Designing a nanobody against a flavodoxin-like protein

The target is a flavodoxin-like domain-containing protein from Eubacteriales: MKLLILYYSKTGFTRRYAQWLGEDLSCDCVPFESRSGVDLFQYDAVAFGSSLRAGKIRKLSWFRKQLPKLKGKRLAVFFTGAMGPDPQAVQKAISQNLTPQEREQVKAFYLWGGLNYDAMEGMDKWMMGVFRKMLQSKKDPTEEDKQAAKMVASSFDKTDRASLEPLENYLRG

The starting binder is a nanobody: QLQLVESGGGLVQAGGSMRLSCAASRNVVGFLMGWHRQAPGKQRELVAKILGDKTAYADSVKGRFTISRDNTKNTVYLQMNSLKVEDTAVYYCAATSFLGMLTYWGQGTQVTVSS

Backbone model:
Amino acid sequence: MKLLILYYSKTGFTRRYAQWLGEDLSCDCVPFESRSGVDLFQYDAVAFGSSLRAGKIRKLSWFRKQLPKLKGKRLAVFFTGAMGPDPQAVQKAISQNLTPQEREQVKAFYLWGGLNYDAMEGMDKWMMGVFRKMLQSKKDPTEEDKQAAKMVASSFDKTDRASLEPLENYLRG
Amino acid sequence: QLQLVESGGGLVQAGGSMRLSCAASRNVVGFLMGWHRQAPGKQRELVAKILGDKTAYADSVKGRFTISRDNTKNTVYLQMNSLKVEDTAVYYCAATSFLGMLTYWGQGTQVTVSS
Repeated sequence: MKLLILYYSKTGFTRRYAQWLGEDLSCDCVPFESRSGVDLFQYDAVAFGSSLRAGKIRKLSWFRKQLPKLKGKRLAVFFTGAMGPDPQAVQKAISQNLTPQEREQVKAFYLWGGLNYDAMEGMDKWMMGVFRKMLQSKKDPTEEDKQAAKMVASSFDKTDRASLEPLENYLRG
Repeated sequence: QLQLVESGGGLVQAGGSMRLSCAASRNVVGFLMGWHRQAPGKQRELVAKILGDKTAYADSVKGRFTISRDNTKNTVYLQMNSLKVEDTAVYYCAATSFLGMLTYWGQGTQVTVSS
């Protein structure tokens, strides 16, 4: 009955999905920065949302540390990224971020996000600039390199509220 | 697909130096490259990473280890100086496209530092 959406978002895509999810499920939706104001144990279900960068789901280590005290609850992770949702890549990314034991306790969902250069701050914005320059100067690029170069040429938004349906069905039970 | 092959490991006396190489099967310009290590009974830990000309190091190796790359050879290096017994581990090369979902790993190369 009591459901929490806890999310970490730097460029807004994860926040948009978290807000849509909170609206659709009429539940508490709390940013990660305010996590001290909630007690995860008080909830029947918890969904943790974040973004994928360089193969890692940001702040997932914190959520993983909470898992022992959340036994018996319905738990989900949702994560956003710039790349399209290839099923094999998504499953491999999940297995690289959660152990087999953790995957027995938590179900993970990938949601296509985008790139928002104006919302990027600090190290992320600087690293993206380096990445774009490296791709622009690369000799003999692969098809993957060409797709990456095209994708990072401008901001884009691939969020889709309908993509939440599997996660919403899981959380409702 | 991206394949990574580490080489250059082996036995070295404490205080000595060793250079590890990671050969990539294709051009890795645009990848975040790194070295990780795993000592017996411990978790794999980041040692060094490089993106473009920018590098970062674990505190335990700062000033002793240097990561570098040669894009013409699709190779990343780890120069290890002033080696300590605590540096004994299997060293793994890793590559991730900055926006990519996956990290690609090599099979690892053993470094053993004897006192």

The site combines a largely hydrophobic target helix, including Met127, Phe131 and Met134, with a loop at Ala54 and Gly55 and a nonpolar patch around Met83 and Val90. The binder's CDR3 spans all three, CDR2 meets the helix, and CDR1 reaches the target's Lys138 and Glu144. Numbering is sequential along each chain, not by an antibody scheme. The structures and binding effects are computed, not measured, and may be mistaken.

Trial 1. Q: Binder Leu102 rests against the target's Lys92 and Ala93. Is the interaction likely to be reinforced by proline in place of Leu102? A: No, likely undermined. The variant has no reliable modelled placement. Proline may give up leucine's packing or bend CDR3 unfavorably.

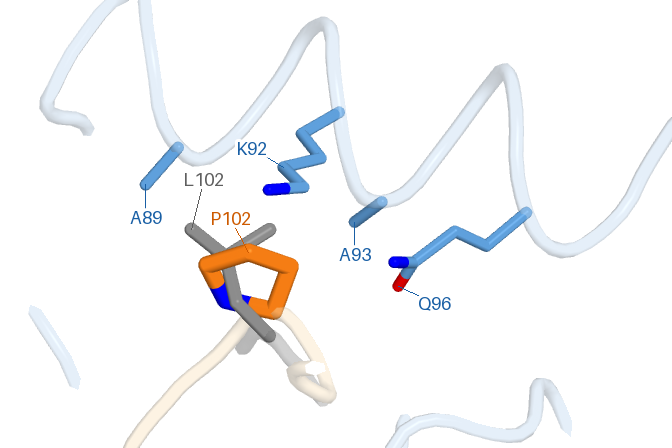
Proline (orange) in place of Leu102 (gray), with target Ala89, Lys92, Ala93 and Gln96 (blue). Dashes in these pictures mark polar contacts in a single prediction; only those that persist from model to model count as bonds in the text.

Trial 2. Q: Binder Phe98 contacts target Arg53, Met127, Met128 and Phe131, and shares a backbone hydrogen bond with target Ala54. With aspartate in place of Phe98, should the variant bind less or more avidly than the incumbent, the best design so far? A: Less avidly, by prediction. No dependable pose emerges, plausibly because burying a charge among nonpolar side chains is costly.

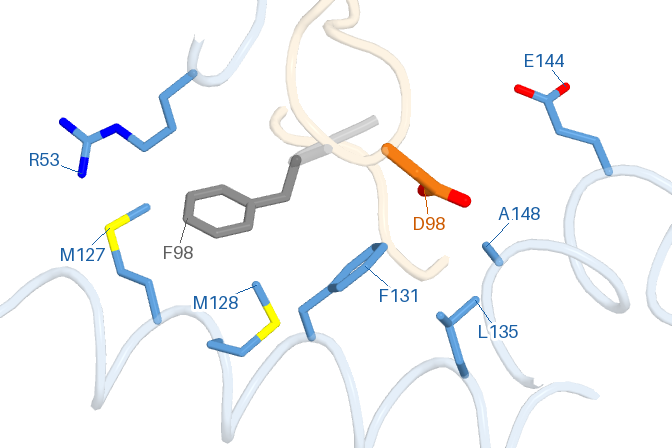
Aspartate in place of Phe98, overlaid on the earlier pose, with target Arg53, Met127, Met128 and Phe131.

Trial 3. Q: Binder Val28 makes no steady target contact. Would binding be better or worse with lysine in place of Val28? A: Neither; it is predicted to be similar. Lysine forms a salt bridge with target Glu144, but binder Asn27 stops packing against target Lys138, perhaps cancelling the gain.

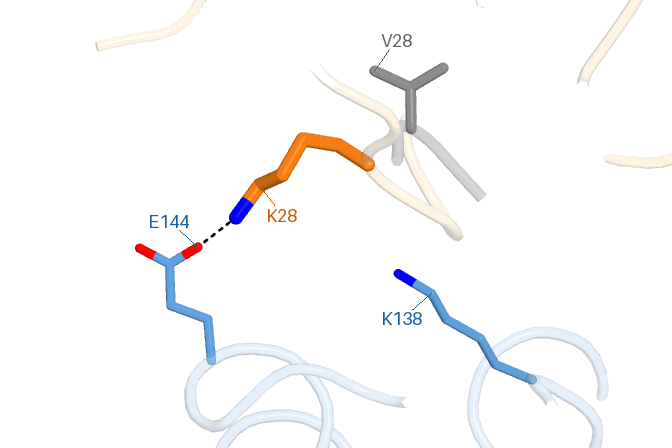
Lysine in place of Val28, with target Lys138 and Glu144.

Trial 4. Q: Binder Met101 nestles among target Leu52, Met83, Ala89, Val90 and Tyr110. Would you expect threonine in place of Met101 to destabilise the complex? A: Yes, the complex is likely destabilised. Its geometry becomes uncertain, and threonine is probably too short and polar for this pocket.

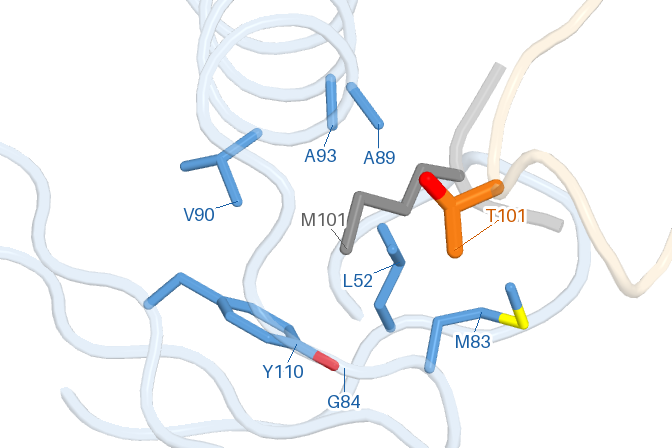
Threonine in place of Met101, with target Leu52, Met83, Val90 and Tyr110.

Trial 5. Q: Binder Gly30 only grazes target Phe131 and Met134. Would valine in place of Gly30 make the binder better? A: Probably not; it looks unchanged. Valine meets target Met134 and Leu135, but binder Asn27 and Val29 lose their packing against target Lys138 and Met134 respectively, apparently an even trade.

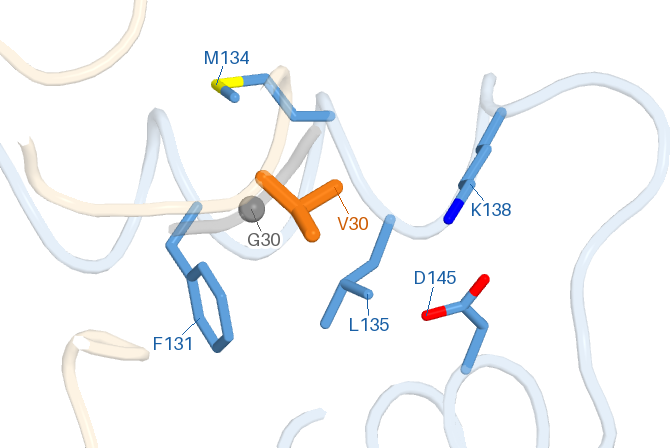
Valine in place of Gly30, with target Phe131, Met134 and Leu135.

Trial 6. Q: Binder Lys54 lies against target Trp126. Is the interaction likely to be reinforced by phenylalanine in place of Lys54? A: No, likely left as is. The ring keeps that contact and adds target Met123 and Met127. The contacts do not explain why this brings no benefit.

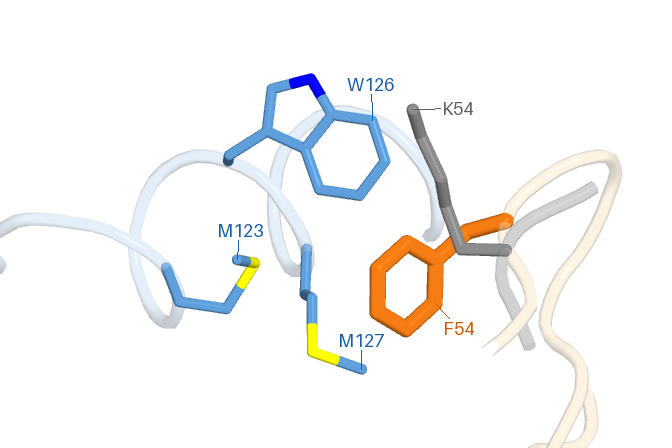
Phenylalanine in place of Lys54, with target Met123, Trp126 and Met127.

Trial 7. Q: Binder Leu51, in CDR2, touches target Met127, Val130 and Met134. With phenylalanine in place of Leu51, should the variant bind less or more avidly than the incumbent? A: More avidly, by prediction, and it becomes the incumbent. Phe51 keeps those partners and reaches target Phe131. The larger ring probably covers the hydrophobic helix face more fully.

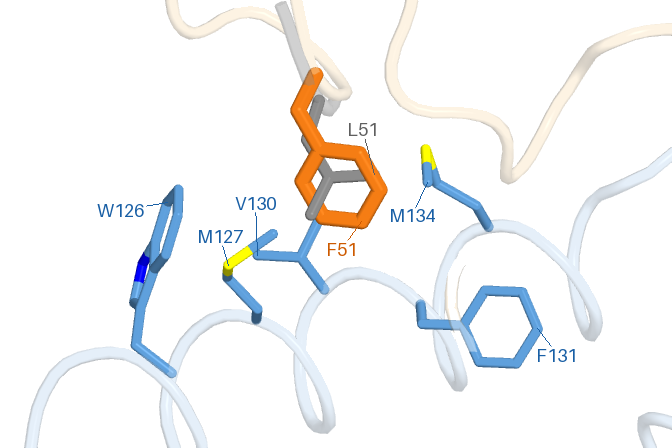
Phenylalanine in place of Leu51, with target Met127, Val130, Phe131 and Met134.

Trial 8. Q: Binder Met101 now touches target Ala93 as well as its earlier partners. Would binding be better or worse with isoleucine in place of Met101? A: Worse, as modelled. Isoleucine retains target Leu52, Met83, Val90 and Tyr110 but misses Ala89 and Ala93. Being hydrophobic seems insufficient here without methionine's long, unbranched shape.

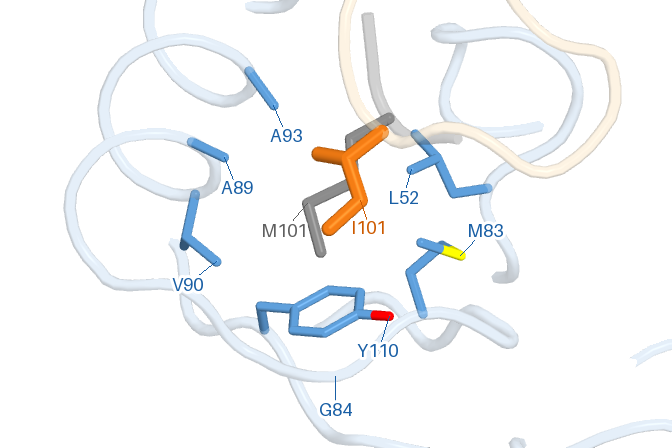
Isoleucine in place of Met101, with target Leu52, Met83, Ala89, Val90, Ala93 and Tyr110.

Trial 9. Q: Binder Ser97, in CDR3, just brushes target Ala54. Would you expect threonine in place of Ser97 to destabilise the complex? A: No, the complex is likely stabilised, and Thr97 joins Phe51 in the incumbent. Threonine presses against target Phe131, probably through its added methyl group. Gains elsewhere may help too: binder Arg26 forms a salt bridge with target Asp145, while binder Phe51 and Phe98 reach target Trp126 and Asp124 respectively.

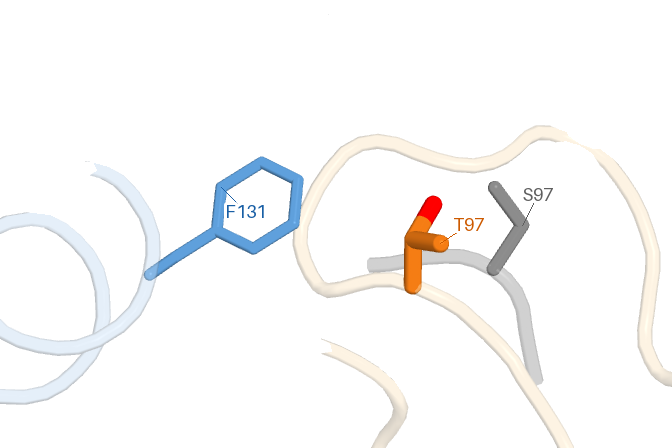
Threonine in place of Ser97, with target Phe131.

Trial 10. Q: Binder Gly30 still only skims target Phe131 and Met134. Would methionine in place of Gly30 make the binder better? A: Probably not; it looks worse. Methionine engages both and target Leu135, and binder Met101 picks up target Ala93. However, binder Asn27 loses its hydrogen bond and packing with target Lys138, and binder Arg26 its bridge to target Asp145. As with valine, added bulk seems to displace neighbouring CDR1 residues.

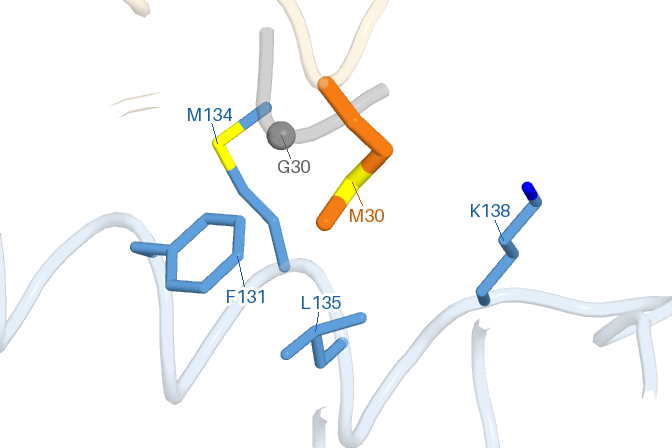
Methionine in place of Gly30, with target Phe131, Met134, Leu135 and Lys138.

Trial 11. Q: Binder Gly52 hardly reaches target Met134. Is the interaction likely to be reinforced by phenylalanine in place of Gly52? A: No, likely undermined. The ring settles on target Val130 and Met134, but the same CDR1 contacts disappear as in trial 10. Bulk here may shift how the whole binder sits.

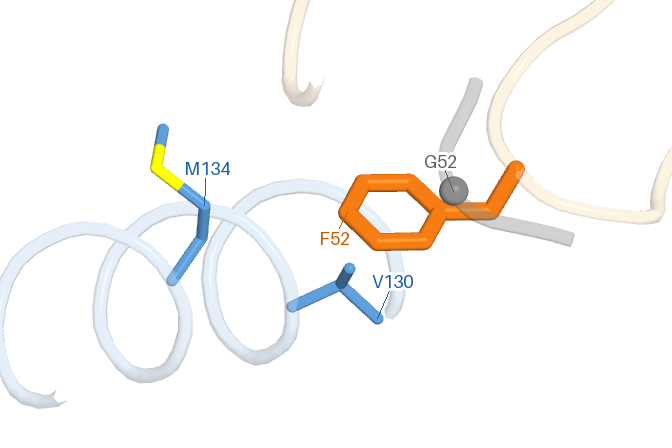
Phenylalanine in place of Gly52, with target Val130 and Met134.

Trial 12. Q: Binder Thr103 hydrogen-bonds through its backbone to target Gln96. With glutamine in place of Thr103, should the variant bind less or more avidly than the incumbent? A: About equally avidly, by prediction. The bond survives, presumably because it needs no particular side chain. Binder Arg26 loses its salt bridge to target Glu144 at no evident cost.

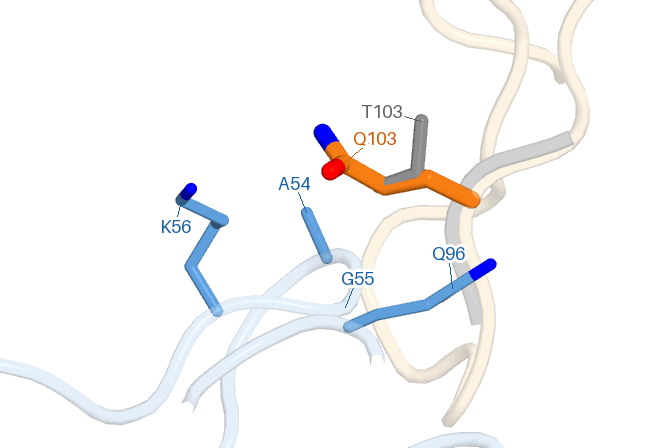
Glutamine in place of Thr103, with target Ala54, Gly55, Lys56 and Gln96.

Trial 13. Q: Binder Val29 leans on target Met134 and Lys138, with a backbone hydrogen bond to the latter. Would binding be better or worse with glutamine in place of Val29? A: Neither; it is expected to be similar. Glutamine preserves these contacts and adds a hydrogen bond to target Ser137, which may merely replace one with water.

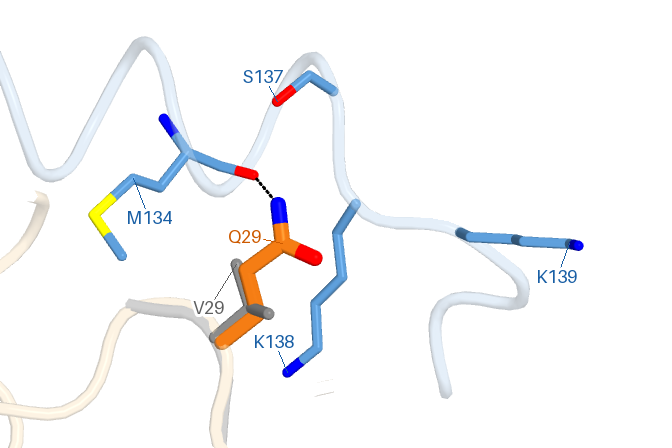
Glutamine in place of Val29, with target Met134, Ser137 and Lys138.

Trial 14. Q: Binder Asn27 holds target Lys138 through packing and a backbone hydrogen bond. Would you expect arginine in place of Asn27 to destabilise the complex? A: Yes, the complex is likely destabilised. Arginine scarcely meets that lysine, binder Val29 loses its hydrogen bond to it, and binder Arg26 loses its bridge to target Asp145. The added positive charge may push CDR1 and the lysine apart.

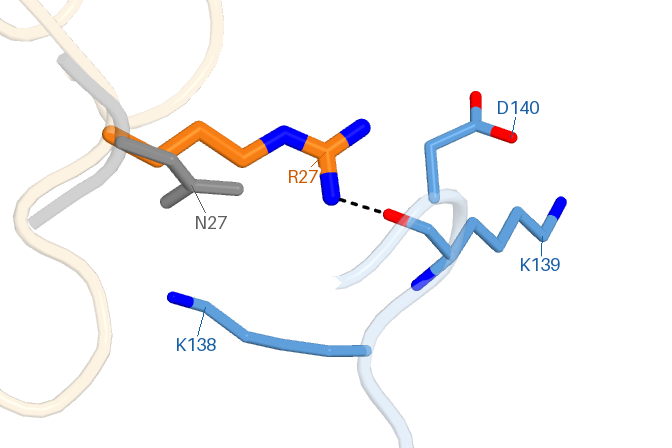
Arginine in place of Asn27, with target Lys138, Lys139 and Asp140.

Trial 15. Q: Binder Phe98 now contacts target Arg53, Asp124, Met127, Met128 and Phe131, besides its backbone bond to target Ala54. Would proline in place of Phe98 make the binder better? A: Probably, yes, and by a large margin, so Pro98 enters the incumbent. Proline keeps the backbone bond but packs only against target Met127 and Phe131, while binder Phe51 and Met101 regain target Met134 and Ala93 respectively. Its ring, nonpolar unlike aspartate, may hold CDR3 in a shape that suits the site.

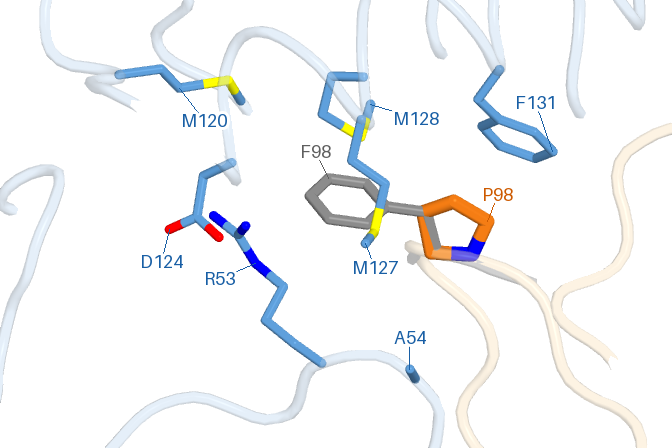
Proline in place of Phe98, with target Arg53, Ala54, Met127, Met128 and Phe131.

Trial 16. Q: Binder Thr97 sits against target Phe131. Is the interaction likely to be reinforced by glycine in place of Thr97? A: No, likely undermined, and severely. Glycine makes no lasting contact, and binder Asn27 lets go of target Lys138 and Lys139, although binder Leu99 and Thr103 gain contacts. Lost packing and a floppier loop are plausible causes.

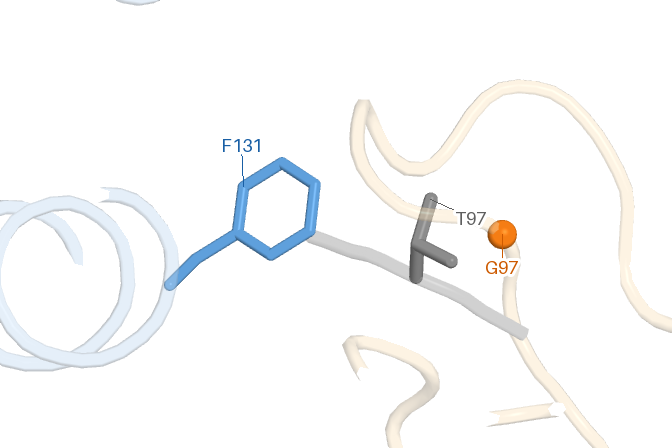
Glycine in place of Thr97, with target Phe131.

Trial 17. Q: Binder Met101 lies among target Leu52, Met83, Ala89, Val90, Ala93 and Tyr110. With glutamine in place of Met101, should the variant bind less or more avidly than the incumbent? A: Far less avidly, by prediction. The binder cannot be placed with confidence. Glutamine has roughly methionine's length, but its amide probably lacks hydrogen-bond partners in this oily pocket.

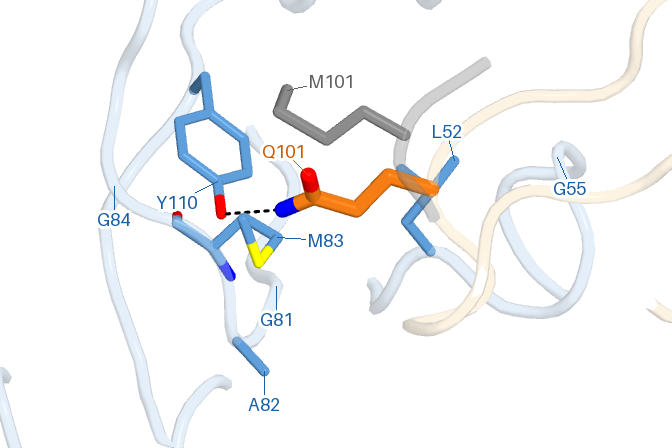
Glutamine in place of Met101, with target Leu52, Ala82, Met83 and Tyr110.

The best design overall carries phenylalanine in place of Leu51, threonine in place of Ser97 and proline in place of Phe98. It is predicted to be far better than the start, with a confidently modelled interface.

Its sequence is: QLQLVESGGGLVQAGGSMRLSCAASRNVVGFLMGWHRQAPGKQRELVAKIFGDKTAYADSVKGRFTISRDNTKNTVYLQMNSLKVEDTAVYYCAATTPLGMLTYWGQGTQVTVSS

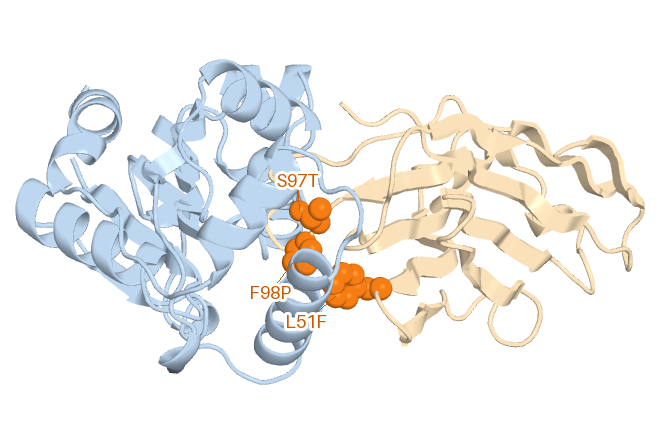
The final complex, with the target pale blue, the binder pale orange and the mutated side chains as orange spheres.

What does this target want from a binder? The predictions favor nonpolar cover around the target's Phe131, supplied by an aromatic ring at binder position 51, threonine at 97 and proline at 98. They also favor methionine at binder position 101, where threonine, isoleucine and glutamine all fall short. Around these, the modelled interface keeps the packing of binder Leu99 and Leu102, backbone hydrogen bonds from binder Pro98 and Gly100 to target Ala54 and Gly55, and the hold of binder Asn27 on target Lys138.

On the binder, the predictions disfavor aspartate at 98, glycine at 97, proline at 102, arginine at 27 and large side chains at 30 or 52. The mutations tried at 28, 29, 54 and 103 are tolerated without gain. An added contact is therefore best judged alongside what it displaces elsewhere.